The starting design was a minibinder that met its target, a CoA-binding domain-containing protein from Pseudomonadota, with two helices and the loop between them.

Target sequence: MRTITQILRDSKIIAIVGMSNKEDRASNEVGAYLQHNGYRILPVNPSYAGQTIHGETVYASLQEAADAIAGSGQRIDIVDCFRKSEDIGPIARDAIAVRASCLWMQLDIENQAAADLARAAGLDVVMNHCIKIEHRSLEG

Starting binder: NNLSEEERKRIMRVYIRQLAEKLAPIALREFKIKHANDDDGGDNPSFILRYFTSEIEHALLKELLGE

A model of the two together, with the target as the first chain:
Amino acid sequence: MRTITQILRDSKIIAIVGMSNKEDRASNEVGAYLQHNGYRILPVNPSYAGQTIHGETVYASLQEAADAIAGSGQRIDIVDCFRKSEDIGPIARDAIAVRASCLWMQLDIENQAAADLARAAGLDVVMNHCIKIEHRSLEG
Amino acid sequence: NNLSEEERKRIMRVYIRQLAEKLAPIALREFKIKHANDDDGGDNPSFILRYFTSEIEHALLKELLGE
Repeated sequence: MRTITQILRDSKIIAIVGMSNKEDRASNEVGAYLQHNGYRILPVNPSYAGQTIHGETVYASLQEAADAIAGSGQRIDIVDCFRKSEDIGPIARDAIAVRASCLWMQLDIENQAAADLARAAGLDVVMNHCIKIEHRSLEG
Repeated sequence: NNLSEEERKRIMRVYIRQLAEKLAPIALREFKIKHANDDDGGDNPSFILRYFTSEIEHALLKELLGE
């Protein structure tokens, strides 16, 4: 399993599952931060599907986001989850299906069964960490 | 005793973290008031508190220690 530093330095495309279109919500602020720092974000939220957040189309599902970039030979590197711990299981299965490299659960989000499933499929797993906070500590 | 610059900064970081921990609940209360009528499944309150604590701490470190 790669370290958090390695995951962040190796990744280019981050799907943000549960991203809000409200600018003062953490998921939206994290998305803006990642985009400002050179990552491509793919917002995934069925409630906002078809809308645009930070200039990116919002997809109804992780599979749709993956399909949108597959034509260019790209894959989702990180699936960044802003959903309740009990709701991570389906997201983990979707991340495996699209062959993402990392399942990332934000602060206070932990699901050991989902983590075990994703790790068994070869994904790196991060739990209970904010990707913005971790990336900012790389910058020093 | 005279403290080294590194030790003074280490002590200050502890105080900054403690201050951020005290201020974050105030920010969370204001956030909850602003979003009292939202029904879009907003962020988990526990997550929001931890996120606000980190954001406040970061701002204070930058302002007071140049970090």

All the complexes described here were modeled, and every binding outcome is a prediction drawn from them, with nothing measured.

The binder's first helix set F31, K34 and H35 against a target loop carrying D24 and R25. Its acidic connecting loop faced the target's K22, R25 and A26. The second helix ran from the target's F82, L107 and D108 to a helical patch formed by K132, I133 and R136. Each mutant was built on, and compared with, the best design up to that point, called the reference.

## Mutant 1: D43Q

In the binder's loop, D43 hydrogen-bonded to the backbone of target A26. Swapping it for glutamine left predicted binding about the same, and the reference stayed. Q43 only grazed target A26 and S27, so a longer, neutral side chain seemed to offer no advantage.

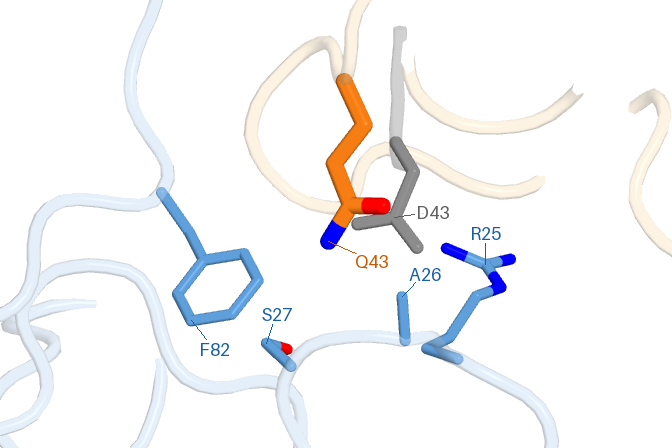
D43Q beside target R25, A26, S27 and F82, with the old side chain gray, the new one orange and the target's residues blue. Each close-up shows one of several predicted models, with close polar atoms joined by dashes; a bond that most other predictions lack is treated as absent in the text.

## Mutant 2: F31L

Leucine replaced F31, a first-helix residue that rested against target D24 and R25. The result was a predicted loss. The mutant could not be placed on the target with confidence, though the smaller leucine may have covered that loop less well than a flat ring.

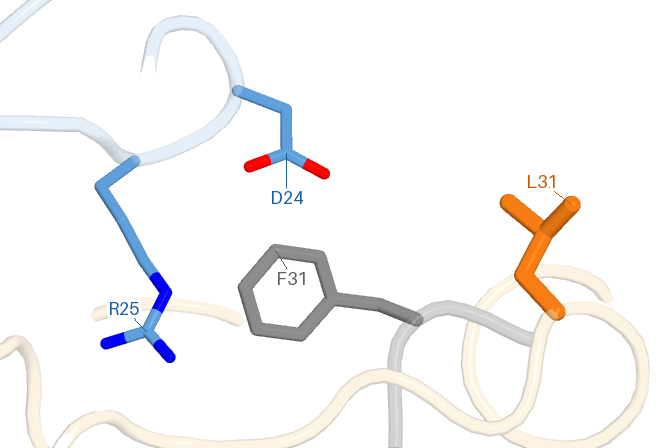
F31L laid onto the earlier design's pose, with target D24 and R25.

## Mutant 3: D40H

The binder's loop residue D40, here changed to histidine, formed salt bridges with target K22 and R25 and a hydrogen bond with target Y48. This mutant was expected to be a weaker binder. No reliable pose emerged to explain why, but a ring may have been awkward in this part of the loop.

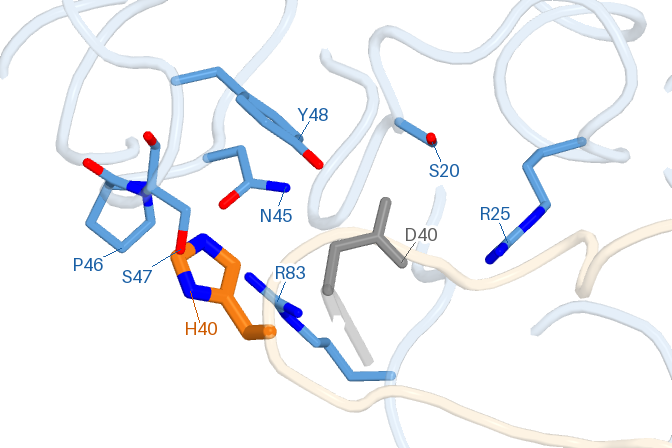
D40H laid onto the earlier design's pose, near target residues including R25, Y48 and R83.

## Mutant 4: F31Y, D38N, E55K

These swaps spanned the binder. F31 had leaned on target D24 and R25, loop residue D38 had touched target K22 and paired with R25, and second-helix E55 had formed salt bridges with target K132 and R136. Together they gave a predicted loss, with no dependable pose. Removing acids that faced basic residues was a plausible cause, but no single swap could be blamed.

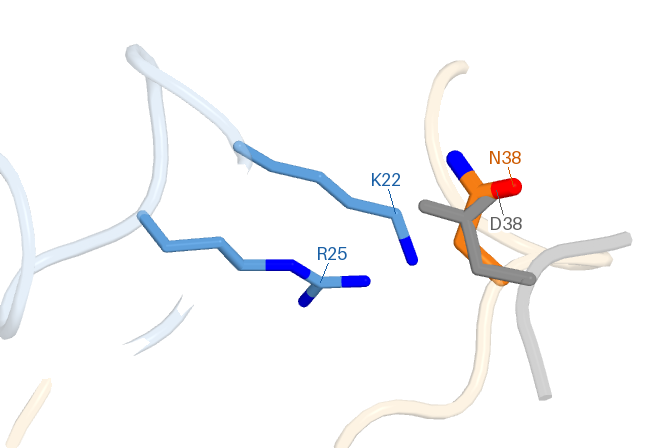
The D38N swap, with target K22 and R25.

## Mutant 5: R50K

On the second helix, lysine took the place of R50, which lay against target L107, formed a salt bridge with D108 and hydrogen-bonded to N128. Predicted binding was essentially unchanged, and the reference kept its arginine. K50 retained only the salt bridge, suggesting that positive charge was the main requirement here.

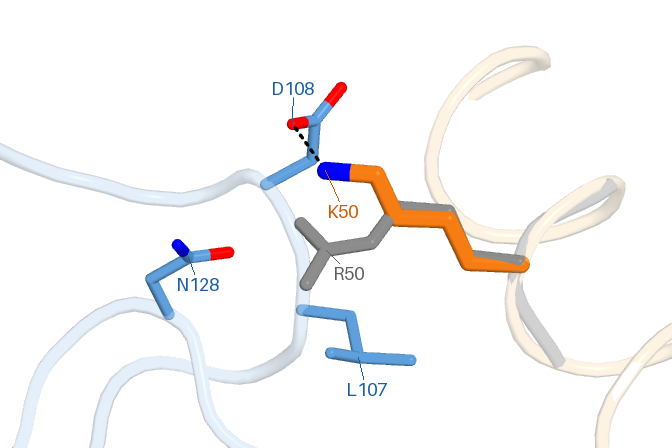
R50K with target L107, D108 and N128.

## Mutant 6: D40Y

Tyrosine was next in place of binder D40, the loop partner of target K22, R25 and Y48. A predicted loss followed, and the mutant's placement was uncertain. As with histidine, a rigid aromatic side chain may have been hard to accommodate.

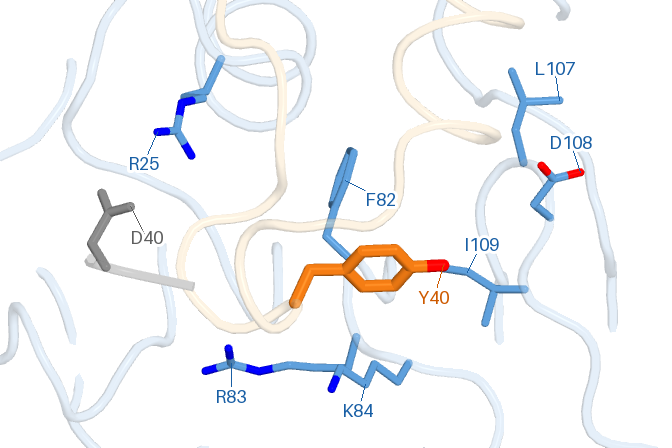
D40Y laid onto the earlier design's pose, among target residues including R25, F82, K84 and D108.

## Mutant 7: H35F, H58R, E67D

Before these swaps, first-helix H35 hydrogen-bonded to target D24, second-helix H58 rested on target R136, and the binder's terminal E67 just brushed target G140. The combination was expected to bind more weakly and gave no trustworthy pose. Phenylalanine lacks histidine's hydrogen-bonding groups, and arginine might have repelled target R136, but the effects could not be separated.

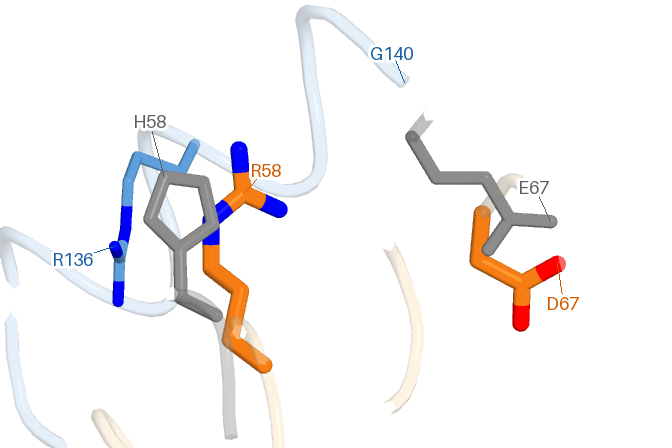
H58R and E67D, with target R136 and G140.

## Mutant 8: F47M

Near the start of the second helix, F47 sat against target A26, F82 and L107 while its backbone hydrogen-bonded to D108. Changing it to methionine brought a predicted gain, and this mutant became the reference.

M47 kept the L107 contact and the backbone bond. Elsewhere, binder D38 gained a salt bridge to target K22, binder Y51 settled against target E29, and binder S54 hydrogen-bonded to target R136. A flexible hydrophobic side chain may have let the rest of the interface seat better.

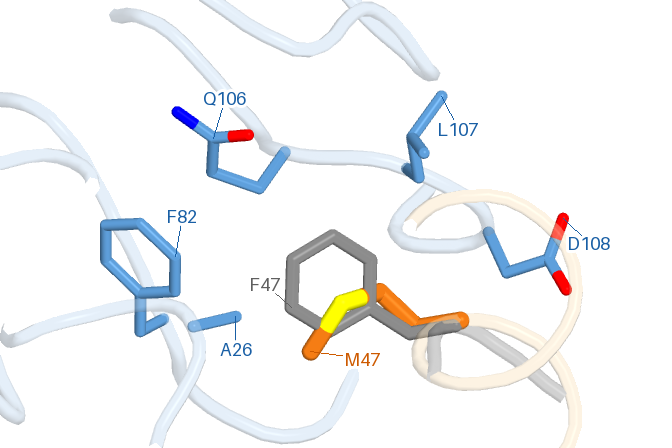
F47M with target A26, F82, Q106, L107 and D108.

## Mutant 9: D40L

Leucine was put in place of binder D40, which still paired with target K22 and R25 and hydrogen-bonded to Y48. The mutant was expected to be a stronger binder, so the swap was carried forward.

L40 gave up those polar interactions and scarcely reached target R25, so the contacts did not explain the result. Leucine may have suited the loop better than the rings did, although those were tested before F47M was present.

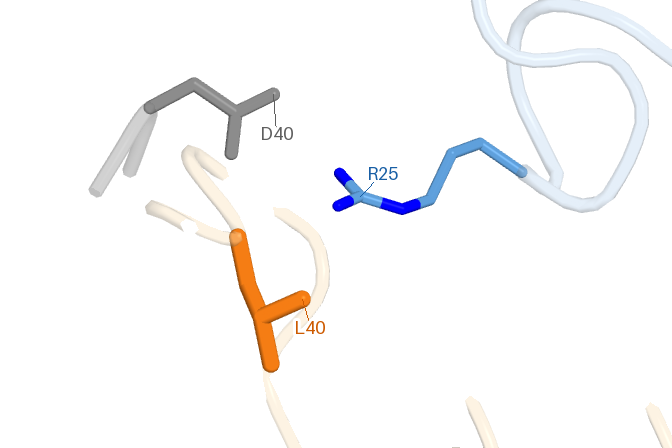
D40L beside target R25, with the old binder laid onto the new pose.

## Mutant 10: D43E

In the current reference, binder D43 formed a salt bridge with target R25. Lengthening it to glutamate produced a large predicted gain and a new reference.

E43 kept that bridge, nestled against target R25, A26 and F82, and hydrogen-bonded to the backbone of A26 and S27 and to the S27 side chain. Binder L40 now lay against target R25, while target F82 gained a backbone hydrogen bond with binder G42 and contact with binder M47. The extra methylene probably brought the carboxylate within reach of the target's hydrogen-bond donors. Glutamine, of similar length, had made no difference in the starting design, which suggested that charge mattered too.

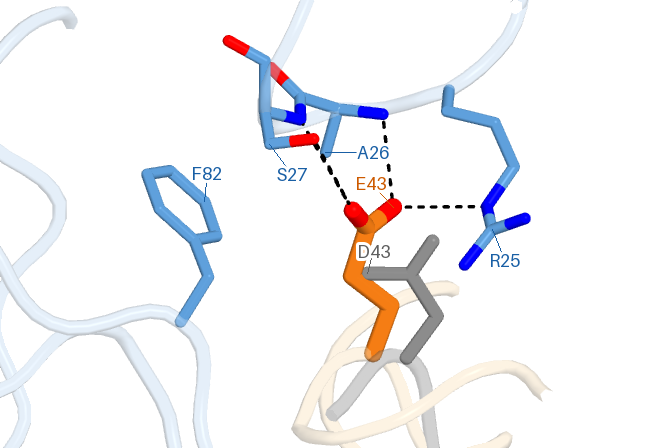
D43E with target R25, A26, S27 and F82.

## Mutant 11: E55K

This time the charge of binder E55 was reversed alone. The glutamate had bridged to target K132 and R136, despite lying near the target's acidic E29. The predicted loss was large, and no convincing pose was found. Lysine probably turned attraction to the basic patch into repulsion, outweighing any relief near E29.

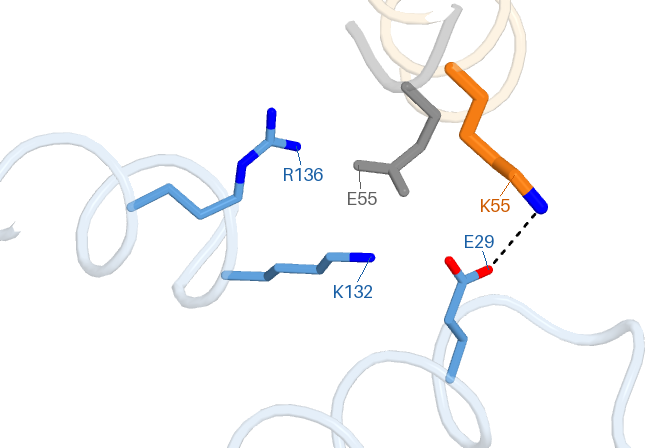
E55K with target E29, K132 and R136.

## Mutant 12: E43N

Asparagine replaced binder E43, which tied the loop to target R25, A26, S27 and F82. This mutant was expected to be a far weaker binder, and its position on the target was unresolved. Shorter and uncharged, asparagine presumably could neither form the salt bridge nor reach the same hydrogen-bond partners.

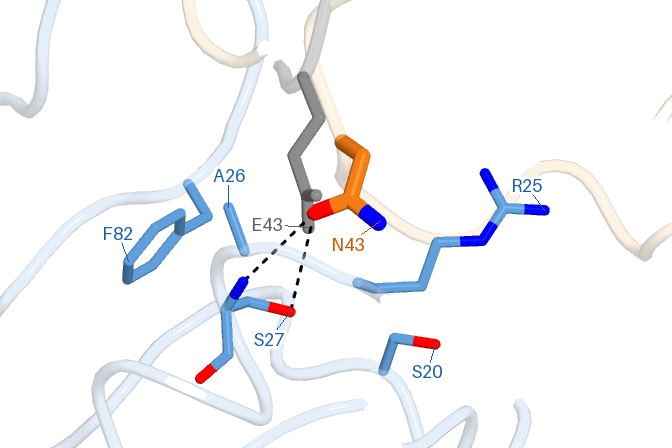
E43N with target S20, R25, A26, S27 and F82.

## Mutant 13: D38E, N44S, L61A

These binder positions were only loosely engaged in the reference. In the loop, D38 skimmed target K22 and R25 and N44 skimmed target D108, while second-helix L61 had no consistent target contact. The set gave a predicted gain, and all three swaps entered the reference.

E38 lay against target K22 and formed a salt bridge with R25, whereas S44 and A61 remained peripheral. Binder D39 lost a backbone hydrogen bond to target R25, and binder E43 lost its contact with target F82. The longer acid's reach was a plausible contributor, but no mutant isolated it.

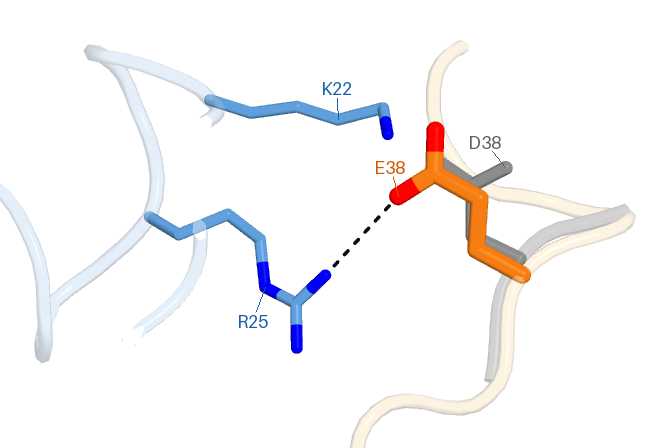
The D38E swap, with target K22 and R25.

## Mutant 14: L40D, M47W, Y51W

Aspartate returned at binder position 40, and two second-helix residues became tryptophan. L40 had rested on target R25, and M47 on target A26, F82 and L107. Y51 had touched target A26, E29 and C130 and hydrogen-bonded to E29 and K132.

The outcome was a large predicted loss, without a reliable pose. The tryptophans may have crowded the interface, Y51W removed a hydroxyl, and L40D undid a favorable swap, but their separate shares were unknown.

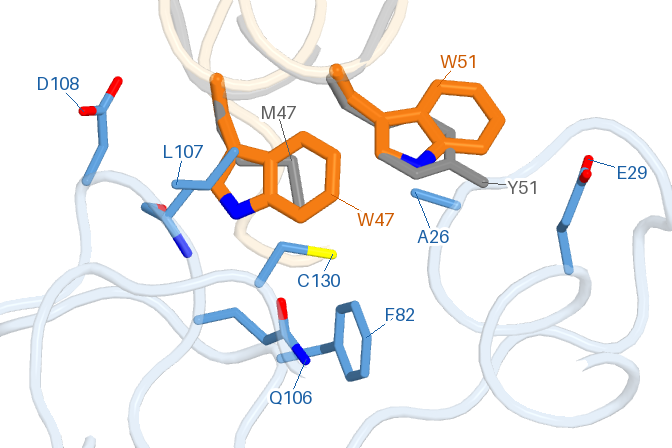
M47W and Y51W, with target residues including A26, E29, F82, L107 and C130.

## Mutant 15: H35W

On the first helix, H35 hydrogen-bonded to target D24 and leaned on R25. With tryptophan there, the design was expected to be a much weaker binder.

W35 made only glancing contact with either residue. Target R25 also lost its contact with binder F31, its bond to the L40 backbone and its salt bridge with E43, although binder E43 and Y51 gained some packing. The bulky ring seemed to disturb the whole arrangement around target R25.

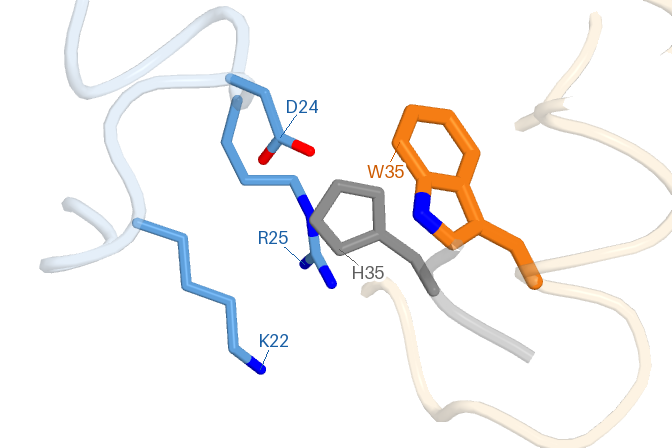
H35W with target K22, D24 and R25.

## Mutant 16: H35K

The same binder histidine, partner to target D24 and R25, was then swapped for lysine. This amounted to a predicted loss. K35 formed a salt bridge with target D24 but no longer lay against R25, while binder E43 regained contact with target F82. The charge pair apparently could not replace a compact ring that both hydrogen-bonded and packed.

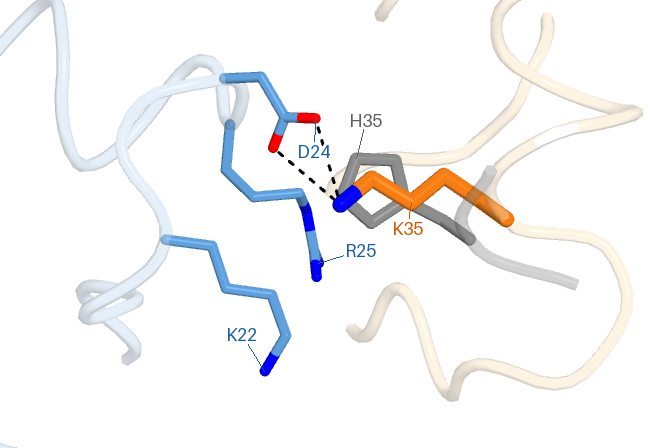
H35K with target K22, D24 and R25.

## Mutant 17: R50L

Leucine replaced binder R50, which reached from the second helix to target L107, D108 and N128. A large predicted loss resulted.

L50 lay against target C130 and I133 instead. Binder D39 and S44 found new contacts around target K84, L107 and D108, while binder K34 and H35 let go of target D24, suggesting that the binder had shifted. Since lysine had been tolerated, a positive charge facing target D108 probably helped hold the helix in place.

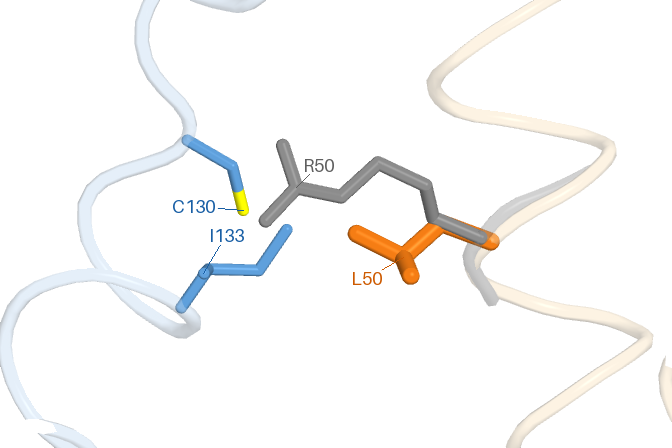
R50L with target C130 and I133, the old binder laid onto the new pose.

## The final design and what the target favors

The best design overall was mutant 13, which carried D38E, D40L, D43E, N44S, F47M and L61A. It was expected to be a far stronger binder than the starting design, and its interface was modeled with confidence.

Final binder: NNLSEEERKRIMRVYIRQLAEKLAPIALREFKIKHANEDLGGESPSMILRYFTSEIEHALAKELLGE

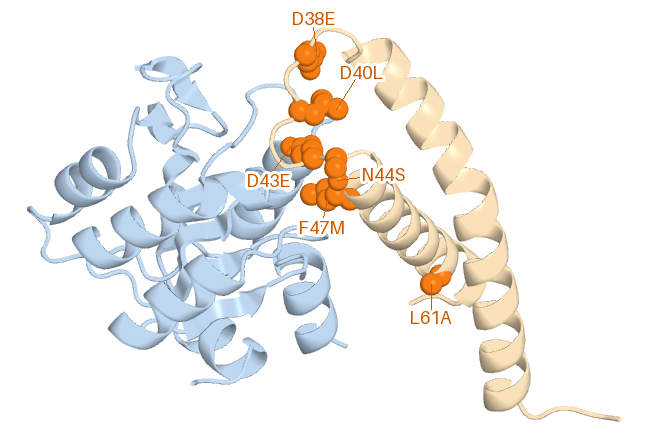
The whole final complex, with the target pale blue, the binder pale orange and the side chains that differ from the start shown as orange spheres.

Around the target's K22 to S27 segment, the predictions favored acids with enough reach. The clearest case was glutamate at binder position 43, which paired with target R25 and bonded to the neighboring backbone. Glutamate at binder position 38 fitted the pattern, though it was tested only in combination. Leucine was preferred at position 40, and on the first helix, phenylalanine at 31 and histidine at 35 fared better than their replacements.

Along the binder's second helix, the predictions favored a flexible hydrophobic residue at 47 against target F82 and L107, a positive charge at 50 facing target D108, and an acid at 55 facing target K132 and R136. Binder Y51 supplied both packing and hydrogen bonds, but was never varied alone.

The changes to avoid in the binder, by these predictions, were aromatic rings at 40, a short neutral residue at 43, leucine at 31 or 50, tryptophan or lysine at 35, and charge reversal at 55.